The starting design is an antibody Fv, a heavy-chain and a light-chain variable domain, that sits against several loops and a stretch of helix on a bacterial HIT domain-containing protein. All structures and binding outcomes here are computational estimates, and none has been measured.

The target sequence is MEGEVKRFELHPRLAADCFVAGHFELSLLLLMNDARYPWFILVPQRADVSEIHQLSGALRQQLMSESAAVSEALAVGFSADKINIAALGNVVPQLHVHHIARFRDDPAWPAPVWGKFPAIHYVDDAQLAVIQRLIAHLPPEMLDRA

The starting antibody is VH: EVQLQQSGPELVKPGASVKMSCKASGYTFTSYTIHWVKQKPGQGLEWIGYINILIEDLKYNEKFKGKATLTSDKSSSTAYMELSSLTSEDSAVYYCARGLLMSYWGQGTLVTVSA VL: DIVMTQSPATLSVTPGDRVSLSCRASQSVGTQLHWYRQKSHESPRLLIKYVSELQSGIPSRFSGSGSGSDFTLSINSVEPEDVGVYYCQNKKNGTITFGSGTKLEIK

Backbone model:
Amino acid sequence: MEGEVKRFELHPRLAADCFVAGHFELSLLLLMNDARYPWFILVPQRADVSEIHQLSGALRQQLMSESAAVSEALAVGFSADKINIAALGNVVPQLHVHHIARFRDDPAWPAPVWGKFPAIHYVDDAQLAVIQRLIAHLPPEMLDRA
Amino acid sequence: EVQLQQSGPELVKPGASVKMSCKASGYTFTSYTIHWVKQKPGQGLEWIGYINILIEDLKYNEKFKGKATLTSDKSSSTAYMELSSLTSEDSAVYYCARGLLMSYWGQGTLVTVSA
Amino acid sequence: DIVMTQSPATLSVTPGDRVSLSCRASQSVGTQLHWYRQKSHESPRLLIKYVSELQSGIPSRFSGSGSGSDFTLSINSVEPEDVGVYYCQNKKNGTITFGSGTKLEIK
């Protein structure tokens, strides 16, 4: 059984642009390196998955459970006005689902965050506090931290 | 309340196999990984492996490949471990534990291998 | 493979003593270092996760510290209920390793 399936690997561009916060039972949890928004990404840990419909029904249900947990943690932990959720795979085909806390006074409001401004990177390990803040609002022990 | 109820003690002969169970209640069985841990009398804890029931992913400690087989039955919310080709070195208490941090444990199943 | 070595193997103390239990990994384990206690005839119980975070319901007299490959569990005033065997545990690449254990006894 071990070694009989293709191994999951995080796409190099996601690895370069994000910090690994940990993993759930299904998905890797990433923080986008853009300090303007609390912006987390779920990547299902399955090889050769580029679209949601390629997941089985049980895996889709789990993905939605993990997505709902991250969304609630963003809403409560960051006092978000809205949560934007998207799977945009034209550049990075590996299935990855964005969860972005939006604020009425954020730089891109009311537009989507893509194509508006260059990223502002986290400095002095400030990303750690953002990750910790999200984790504090997740269900207990749901995430295994990186 | 989360509970893991393990099957009762087993007295078995060398060379035989034994299959023990870990029945889960109080949570959604498919949403959490089940680990198995060995403890010989008066000795420490030794991790055997896990089954991630949802994605059907298994991982074994190399020492237990070929010795232990992990399975599950979603309909009965039960995880199983089978030990094969038993020797006296397999006499131990075997625990199941739930979750990424193993925060919930079963009560253990005693296996005694005696000629 | 990671080897987790705990010292001392046995520690006999008087109630009220401050104690420290050592766990050394054969290589750096980052923050994936957790502590369990097993009382006689009981299953293990998670006490401390990620080096220093107390699990819900664990008394504040327990604390964890360390980094890299050297870690410590401390009890600032031992109570009789603290007797048992303490195990450190690491997870790396899905593989779990328990330490050798430290038995804590009351004199």

Numbering runs sequentially along each chain, without a standard antibody scheme. Heavy-chain T33 and N52 hydrogen-bond to target E25, while heavy-chain L54 rests on the target helix at A58, L59 and Q62. Near the target's C-terminus, E141 takes hydrogen bonds from heavy-chain S103 and light-chain Q55. Light-chain K91 forms a salt bridge with target D144, and light-chain E53 does the same with target R145.

What happens with heavy-chain Y32N and light-chain Q32N? The mutant ranks better and becomes the running best. The heavy-chain tyrosine only grazes target E25, whereas the asparagine makes a backbone hydrogen bond to it. Heavy-chain S31 also gains a bond to that glutamate, though heavy-chain T33 loses its backbone bond. The shorter light-chain amide lets go of target D144 but still reaches the backbone of target R145. A better fit around the glutamate may be the reason, but neither change can be credited alone.

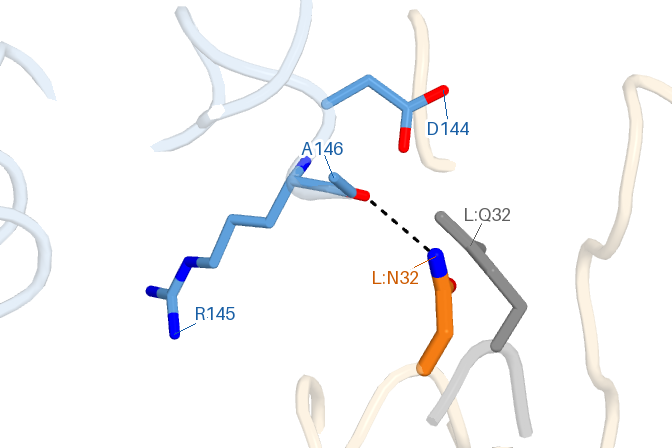
Light-chain Q32N is shown with the old side chain in gray, the new one in orange, and target D144, R145 and A146 in blue. These views use one predicted model apiece and draw its polar contacts as dashes; some don't hold up in repeat predictions, and the text doesn't count them.

How do light-chain K49Y and K91N fare? They are inferior by the score and are dropped. The framework tyrosine lies against target E141, which the lysine hardly reaches, but light-chain position 91 trades its salt bridge with target D144 for a hydrogen bond. The antibody also shifts, losing bonds to target E25, R46 and R145. A neutral amide is plausibly a poorer partner for aspartate than a positive charge is.

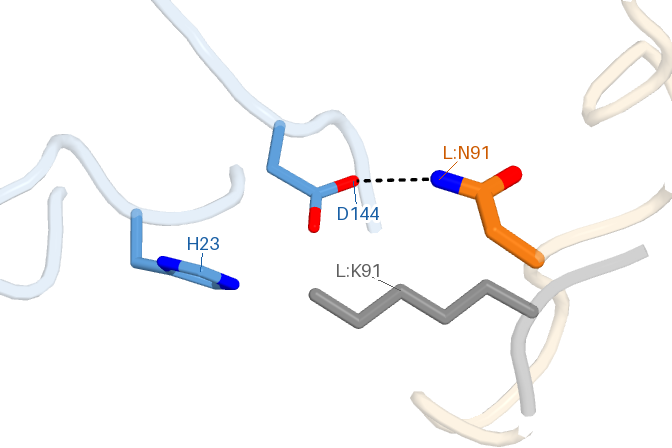
Light-chain K91N appears beside target H23 and D144.

What about heavy-chain S31K with N32Y? This mutant ranks about the same, so the running best stays. Both positions give up their hydrogen bonds to target E25 and only brush it. Meanwhile heavy-chain T33 recovers its backbone bond to that residue, and heavy-chain L54 settles against target E25 and L26, which may offset the losses.

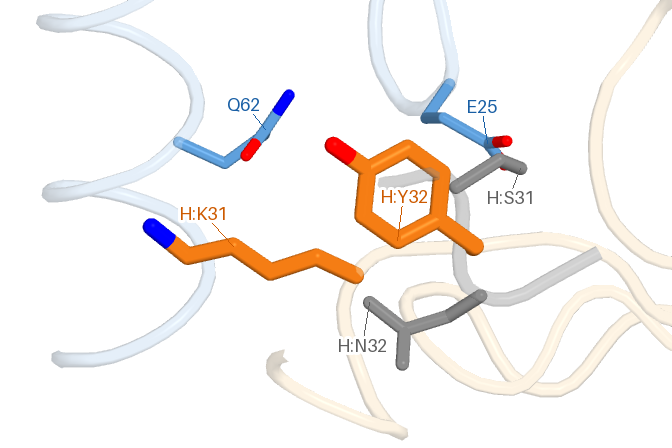
Heavy-chain S31K and N32Y are shown near target E25 and Q62, with the old binder laid onto the new pose.

Where do heavy-chain S31G and light-chain K91R lead? The result is superior by the score, and both changes are carried forward. Glycine gives up the serine's hydrogen bond to target E25, while arginine preserves the salt bridge with target D144. Heavy-chain T33 regains its backbone bond, and heavy-chain L54 and I55 add contact with the target helix, although bonds to target R46 and R145 disappear. Glycine's flexibility or arginine's broad charged group could be helping, and this pair cannot tell them apart.

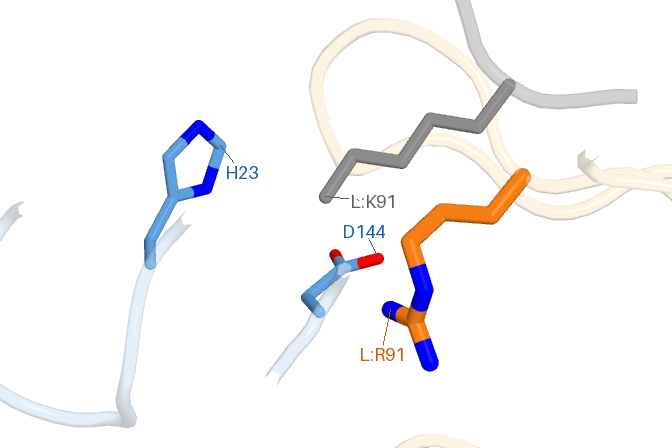
Light-chain K91R is drawn with target H23 and D144.

How does heavy-chain I55L with S103Y compare? It is about level with the running best and is not kept. Leucine covers target L26, L59 and Q62 as isoleucine does, and also touches target E25. Tyrosine leans on target E141 in place of serine's hydrogen bond, and neighboring heavy-chain Y104 supplies a bond instead. These look like even trades.

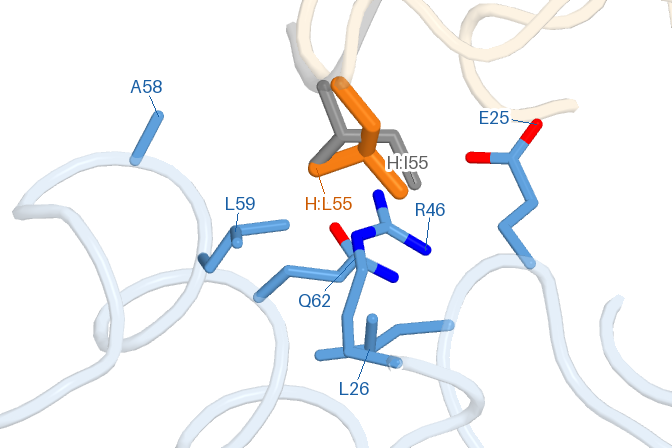
Heavy-chain I55L lies among target E25, L26, R46, A58, L59 and Q62.

What comes of heavy-chain N32Y and L54K? The mutant ranks far worse and is discarded. It has no reliable predicted placement, so its contacts cannot be read. In the running best, heavy-chain N32 bonds through its backbone to target E25, and heavy-chain L54 lies on target A58, Q61 and Q62. Since N32Y is tolerated alongside heavy-chain S31K, suspicion falls on putting a charge against the helix, though the backgrounds differ.

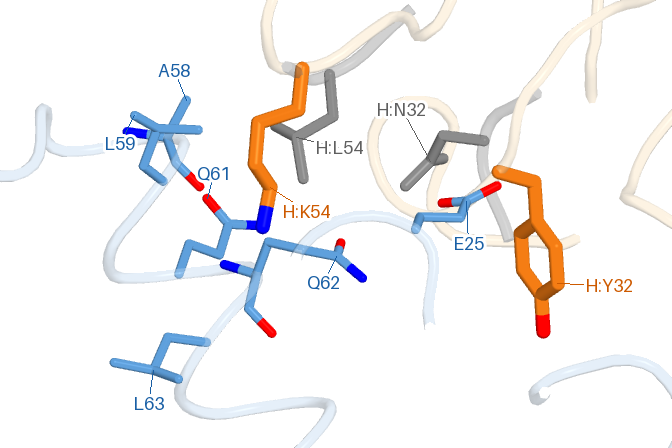
Heavy-chain L54K and N32Y are laid onto the earlier design's pose, near target E25, A58, Q61 and Q62.

And heavy-chain L101V with light-chain N32Y? This pair is far inferior by the score and is left behind, with no dependable model of the complex. The leucine it replaces rests on target E141, and the asparagine just skims target D144. Valine may fall short of its partner, or tyrosine may crowd the target's tail.

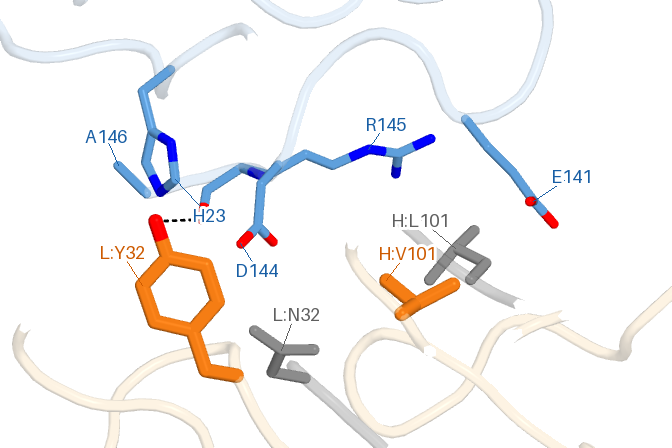
Light-chain N32Y and heavy-chain L101V appear with target H23, E141, D144, R145 and A146.

What do heavy-chain L54Y and light-chain R91Y do together? They rank far worse, and the running best stands. How this mutant would sit is uncertain. It replaces both the leucine on the target helix and the arginine paired with target D144, so added bulk at the first site or lost charge at the second could be responsible.

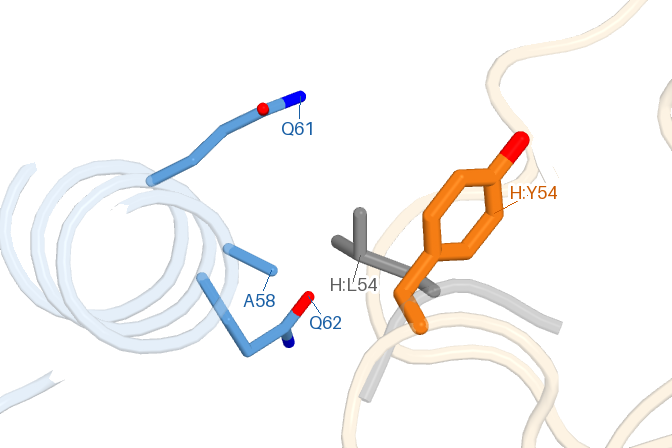
Heavy-chain L54Y is overlaid on the earlier design's pose beside target A58, Q61 and Q62.

How does the design respond to heavy-chain L101Y and light-chain E53W? It ranks far worse, and neither change is retained. The original leucine contacts target E141 and the original glutamate pairs with target R145, but the mutant yields no trustworthy arrangement to compare. Tryptophan cannot form that salt bridge, and either ring may be hard to accommodate.

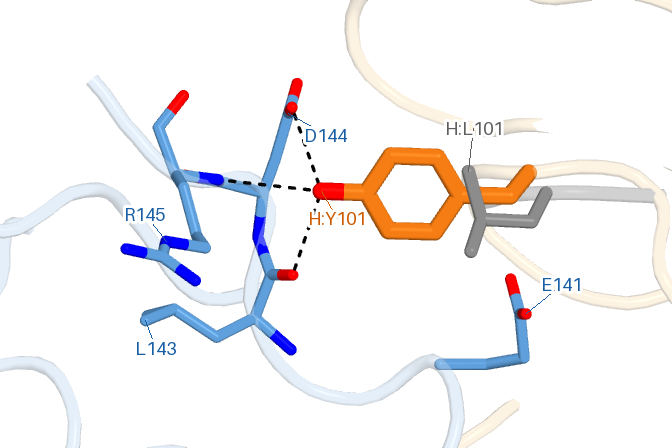
Heavy-chain L101Y is shown by target E141, L143, D144 and R145.

What follows from heavy-chain N52K with S103N? By the score this mutant is far inferior, and it is set aside. Its position on the target is unresolved. The replaced asparagine and serine hydrogen-bond to target E25 and E141, respectively. Lysine might seem a natural partner for glutamate, but hydrogen bonds depend on distance and direction, and lengthening either side chain may spoil the fit.

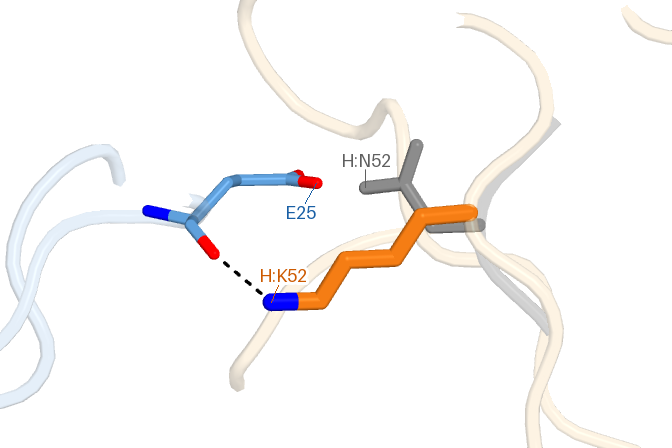
Heavy-chain N52K is drawn next to target E25.

What if heavy-chain N32R accompanies light-chain N32Y? The mutant ranks far worse and is not adopted. Beforehand, the heavy-chain asparagine bonds to target E25 and the light-chain one scarcely meets target D144; afterward, no clear binding arrangement emerges. Light-chain N32Y now appears in two steep declines, which suggests that a ring is unwelcome there, although each time it has a companion change.

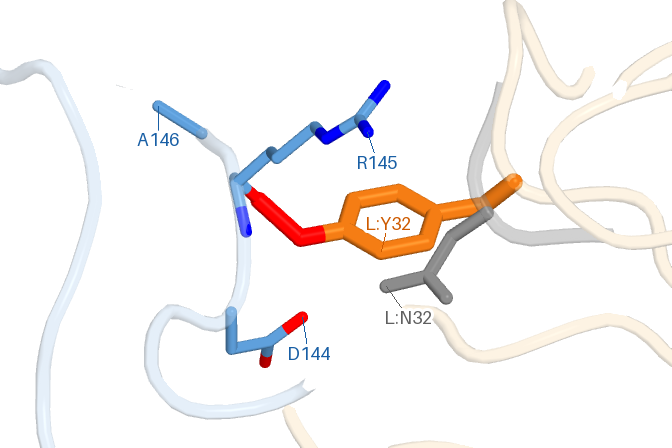
Light-chain N32Y is pictured with target D144, R145 and A146.

Where does heavy-chain T33Y with D57S land? It is inferior by the score, leaving the running best in place. Tyrosine lies against target E25 without threonine's side-chain and backbone hydrogen bonds. Serine loses the aspartate's salt bridge to target R46 and finds no lasting partner. Heavy-chain N32 and I55 pick up hydrogen bonds, but these apparently cannot repay the polar losses and reduced contact with the target helix.

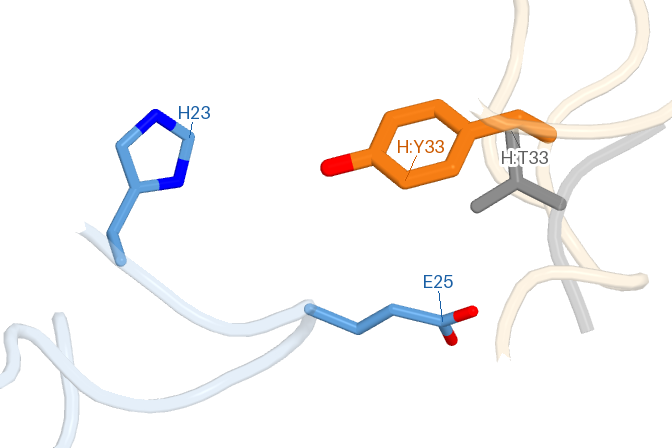
Heavy-chain T33Y appears near target H23 and E25.

How about heavy-chain L100F and light-chain Y50R? They rank far worse and are dropped, with the complex too uncertain to interpret. In the running best, the leucine touches target D144, while the tyrosine lies along target R145 and bonds to the backbone of target L143. An arginine there could repel target R145, and phenylalanine could be too large for the leucine's space.

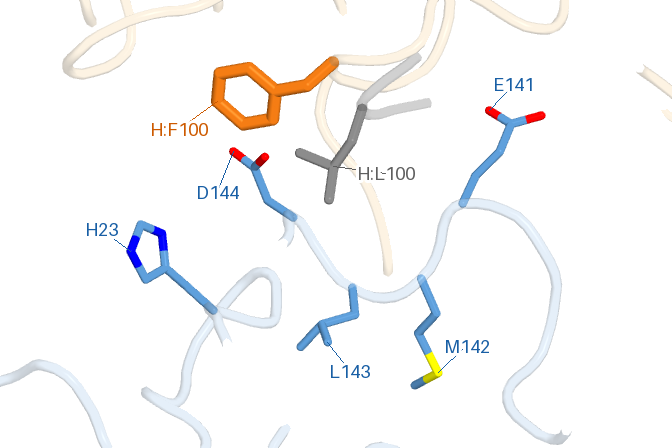
Heavy-chain L100F is placed on the earlier design's pose among target H23, E141, M142, L143 and D144.

What is the effect of heavy-chain F29S with light-chain V51T? This mutant is superior by the score and takes over as the running best. Serine touches target P139 just as phenylalanine does, and light-chain position 51 has no consistent target contact before or after. Light-chain Q55 regains a hydrogen bond to target E141. The contacts at the changed positions do not explain the gain, which may be indirect.

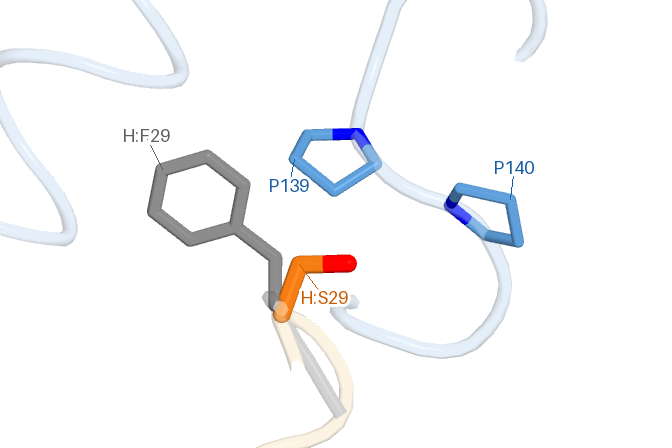
Heavy-chain F29S is shown beside target P139 and P140.

How do light-chain E53D and R91S compare? They rank worse and are not carried forward. The shorter aspartate still forms a salt bridge with target R145, but serine hardly reaches target D144, and that bridge is lost. Light-chain Y50 adds hydrogen bonds nearby without rescuing the result. The missing positive charge is the likelier cause, in line with the other neutral replacements at light-chain position 91.

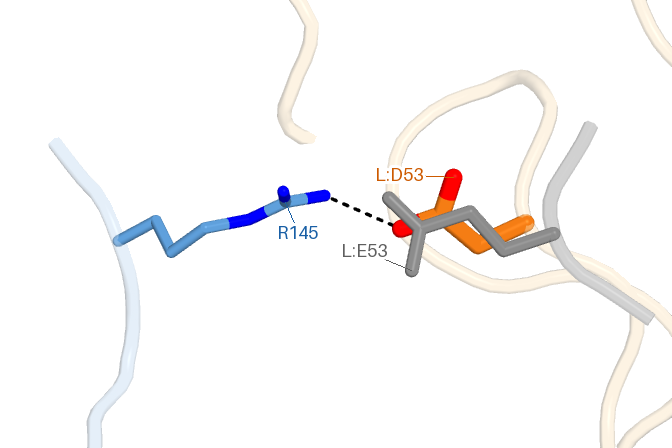
Light-chain E53D is drawn with target R145.

What happens with heavy-chain G31S and N32S? The pair is inferior by the score, and the running best is unchanged. Heavy-chain S31 restores a hydrogen bond to target E25 and S32 keeps the backbone bond, yet heavy-chain L54 loses contact with target A58 and Q61. The extra bond may be worth less than the fit against the helix.

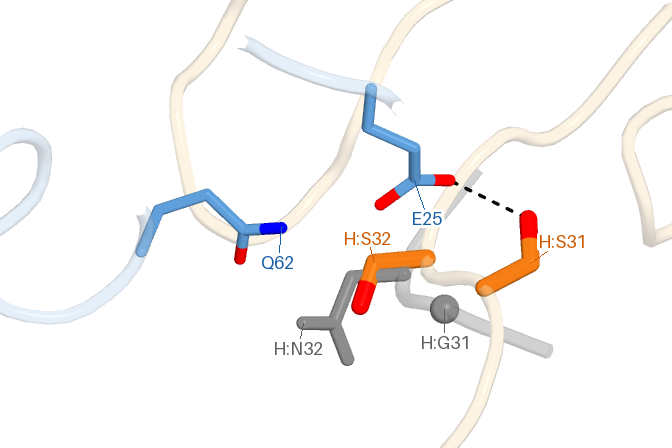
Heavy-chain G31S and N32S appear with target E25 and Q62.

The best design overall carries heavy-chain F29S, S31G and Y32N with light-chain Q32N, V51T and K91R. It ranks far better than the start, and its interface is predicted with confidence.

Its sequence is VH: EVQLQQSGPELVKPGASVKMSCKASGYTSTGNTIHWVKQKPGQGLEWIGYINILIEDLKYNEKFKGKATLTSDKSSSTAYMELSSLTSEDSAVYYCARGLLMSYWGQGTLVTVSA VL: DIVMTQSPATLSVTPGDRVSLSCRASQSVGTNLHWYRQKSHESPRLLIKYTSELQSGIPSRFSGSGSGSDFTLSINSVEPEDVGVYYCQNRKNGTITFGSGTKLEIK

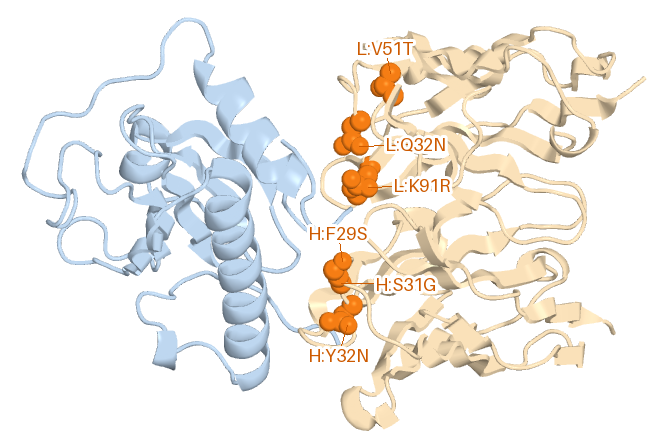
The whole final complex shows the target in pale blue and the binder in pale orange, with side chains that differ from the start as orange spheres.

Against this target, the predictions favor compact polar residues around target E25, notably heavy-chain T33 and N52, with heavy-chain G31 and N32 alongside. They favor aliphatic side chains on the target helix: leucine at heavy-chain 54, and isoleucine or leucine at 55. Along the target's tail, heavy-chain L100 and L101 and light-chain Y50 provide close packing, while heavy-chain S103 and light-chain Q55 hydrogen-bond to target E141. The preferred charges are complementary, with a positive residue at light-chain 91 for target D144, an acid at light-chain 53 for target R145, and an acid at heavy-chain 57 for target R46.

Because the changes come in pairs, the cautions are inferences. The predictions argue against neutralizing those charges, placing lysine at heavy-chain 52 or 54, or putting arginine at heavy-chain 32 or light-chain 50. They also disfavor aromatic rings at heavy-chain 33, 54, 100 and 101 and at light-chain 32, where the best-ranked design uses smaller side chains.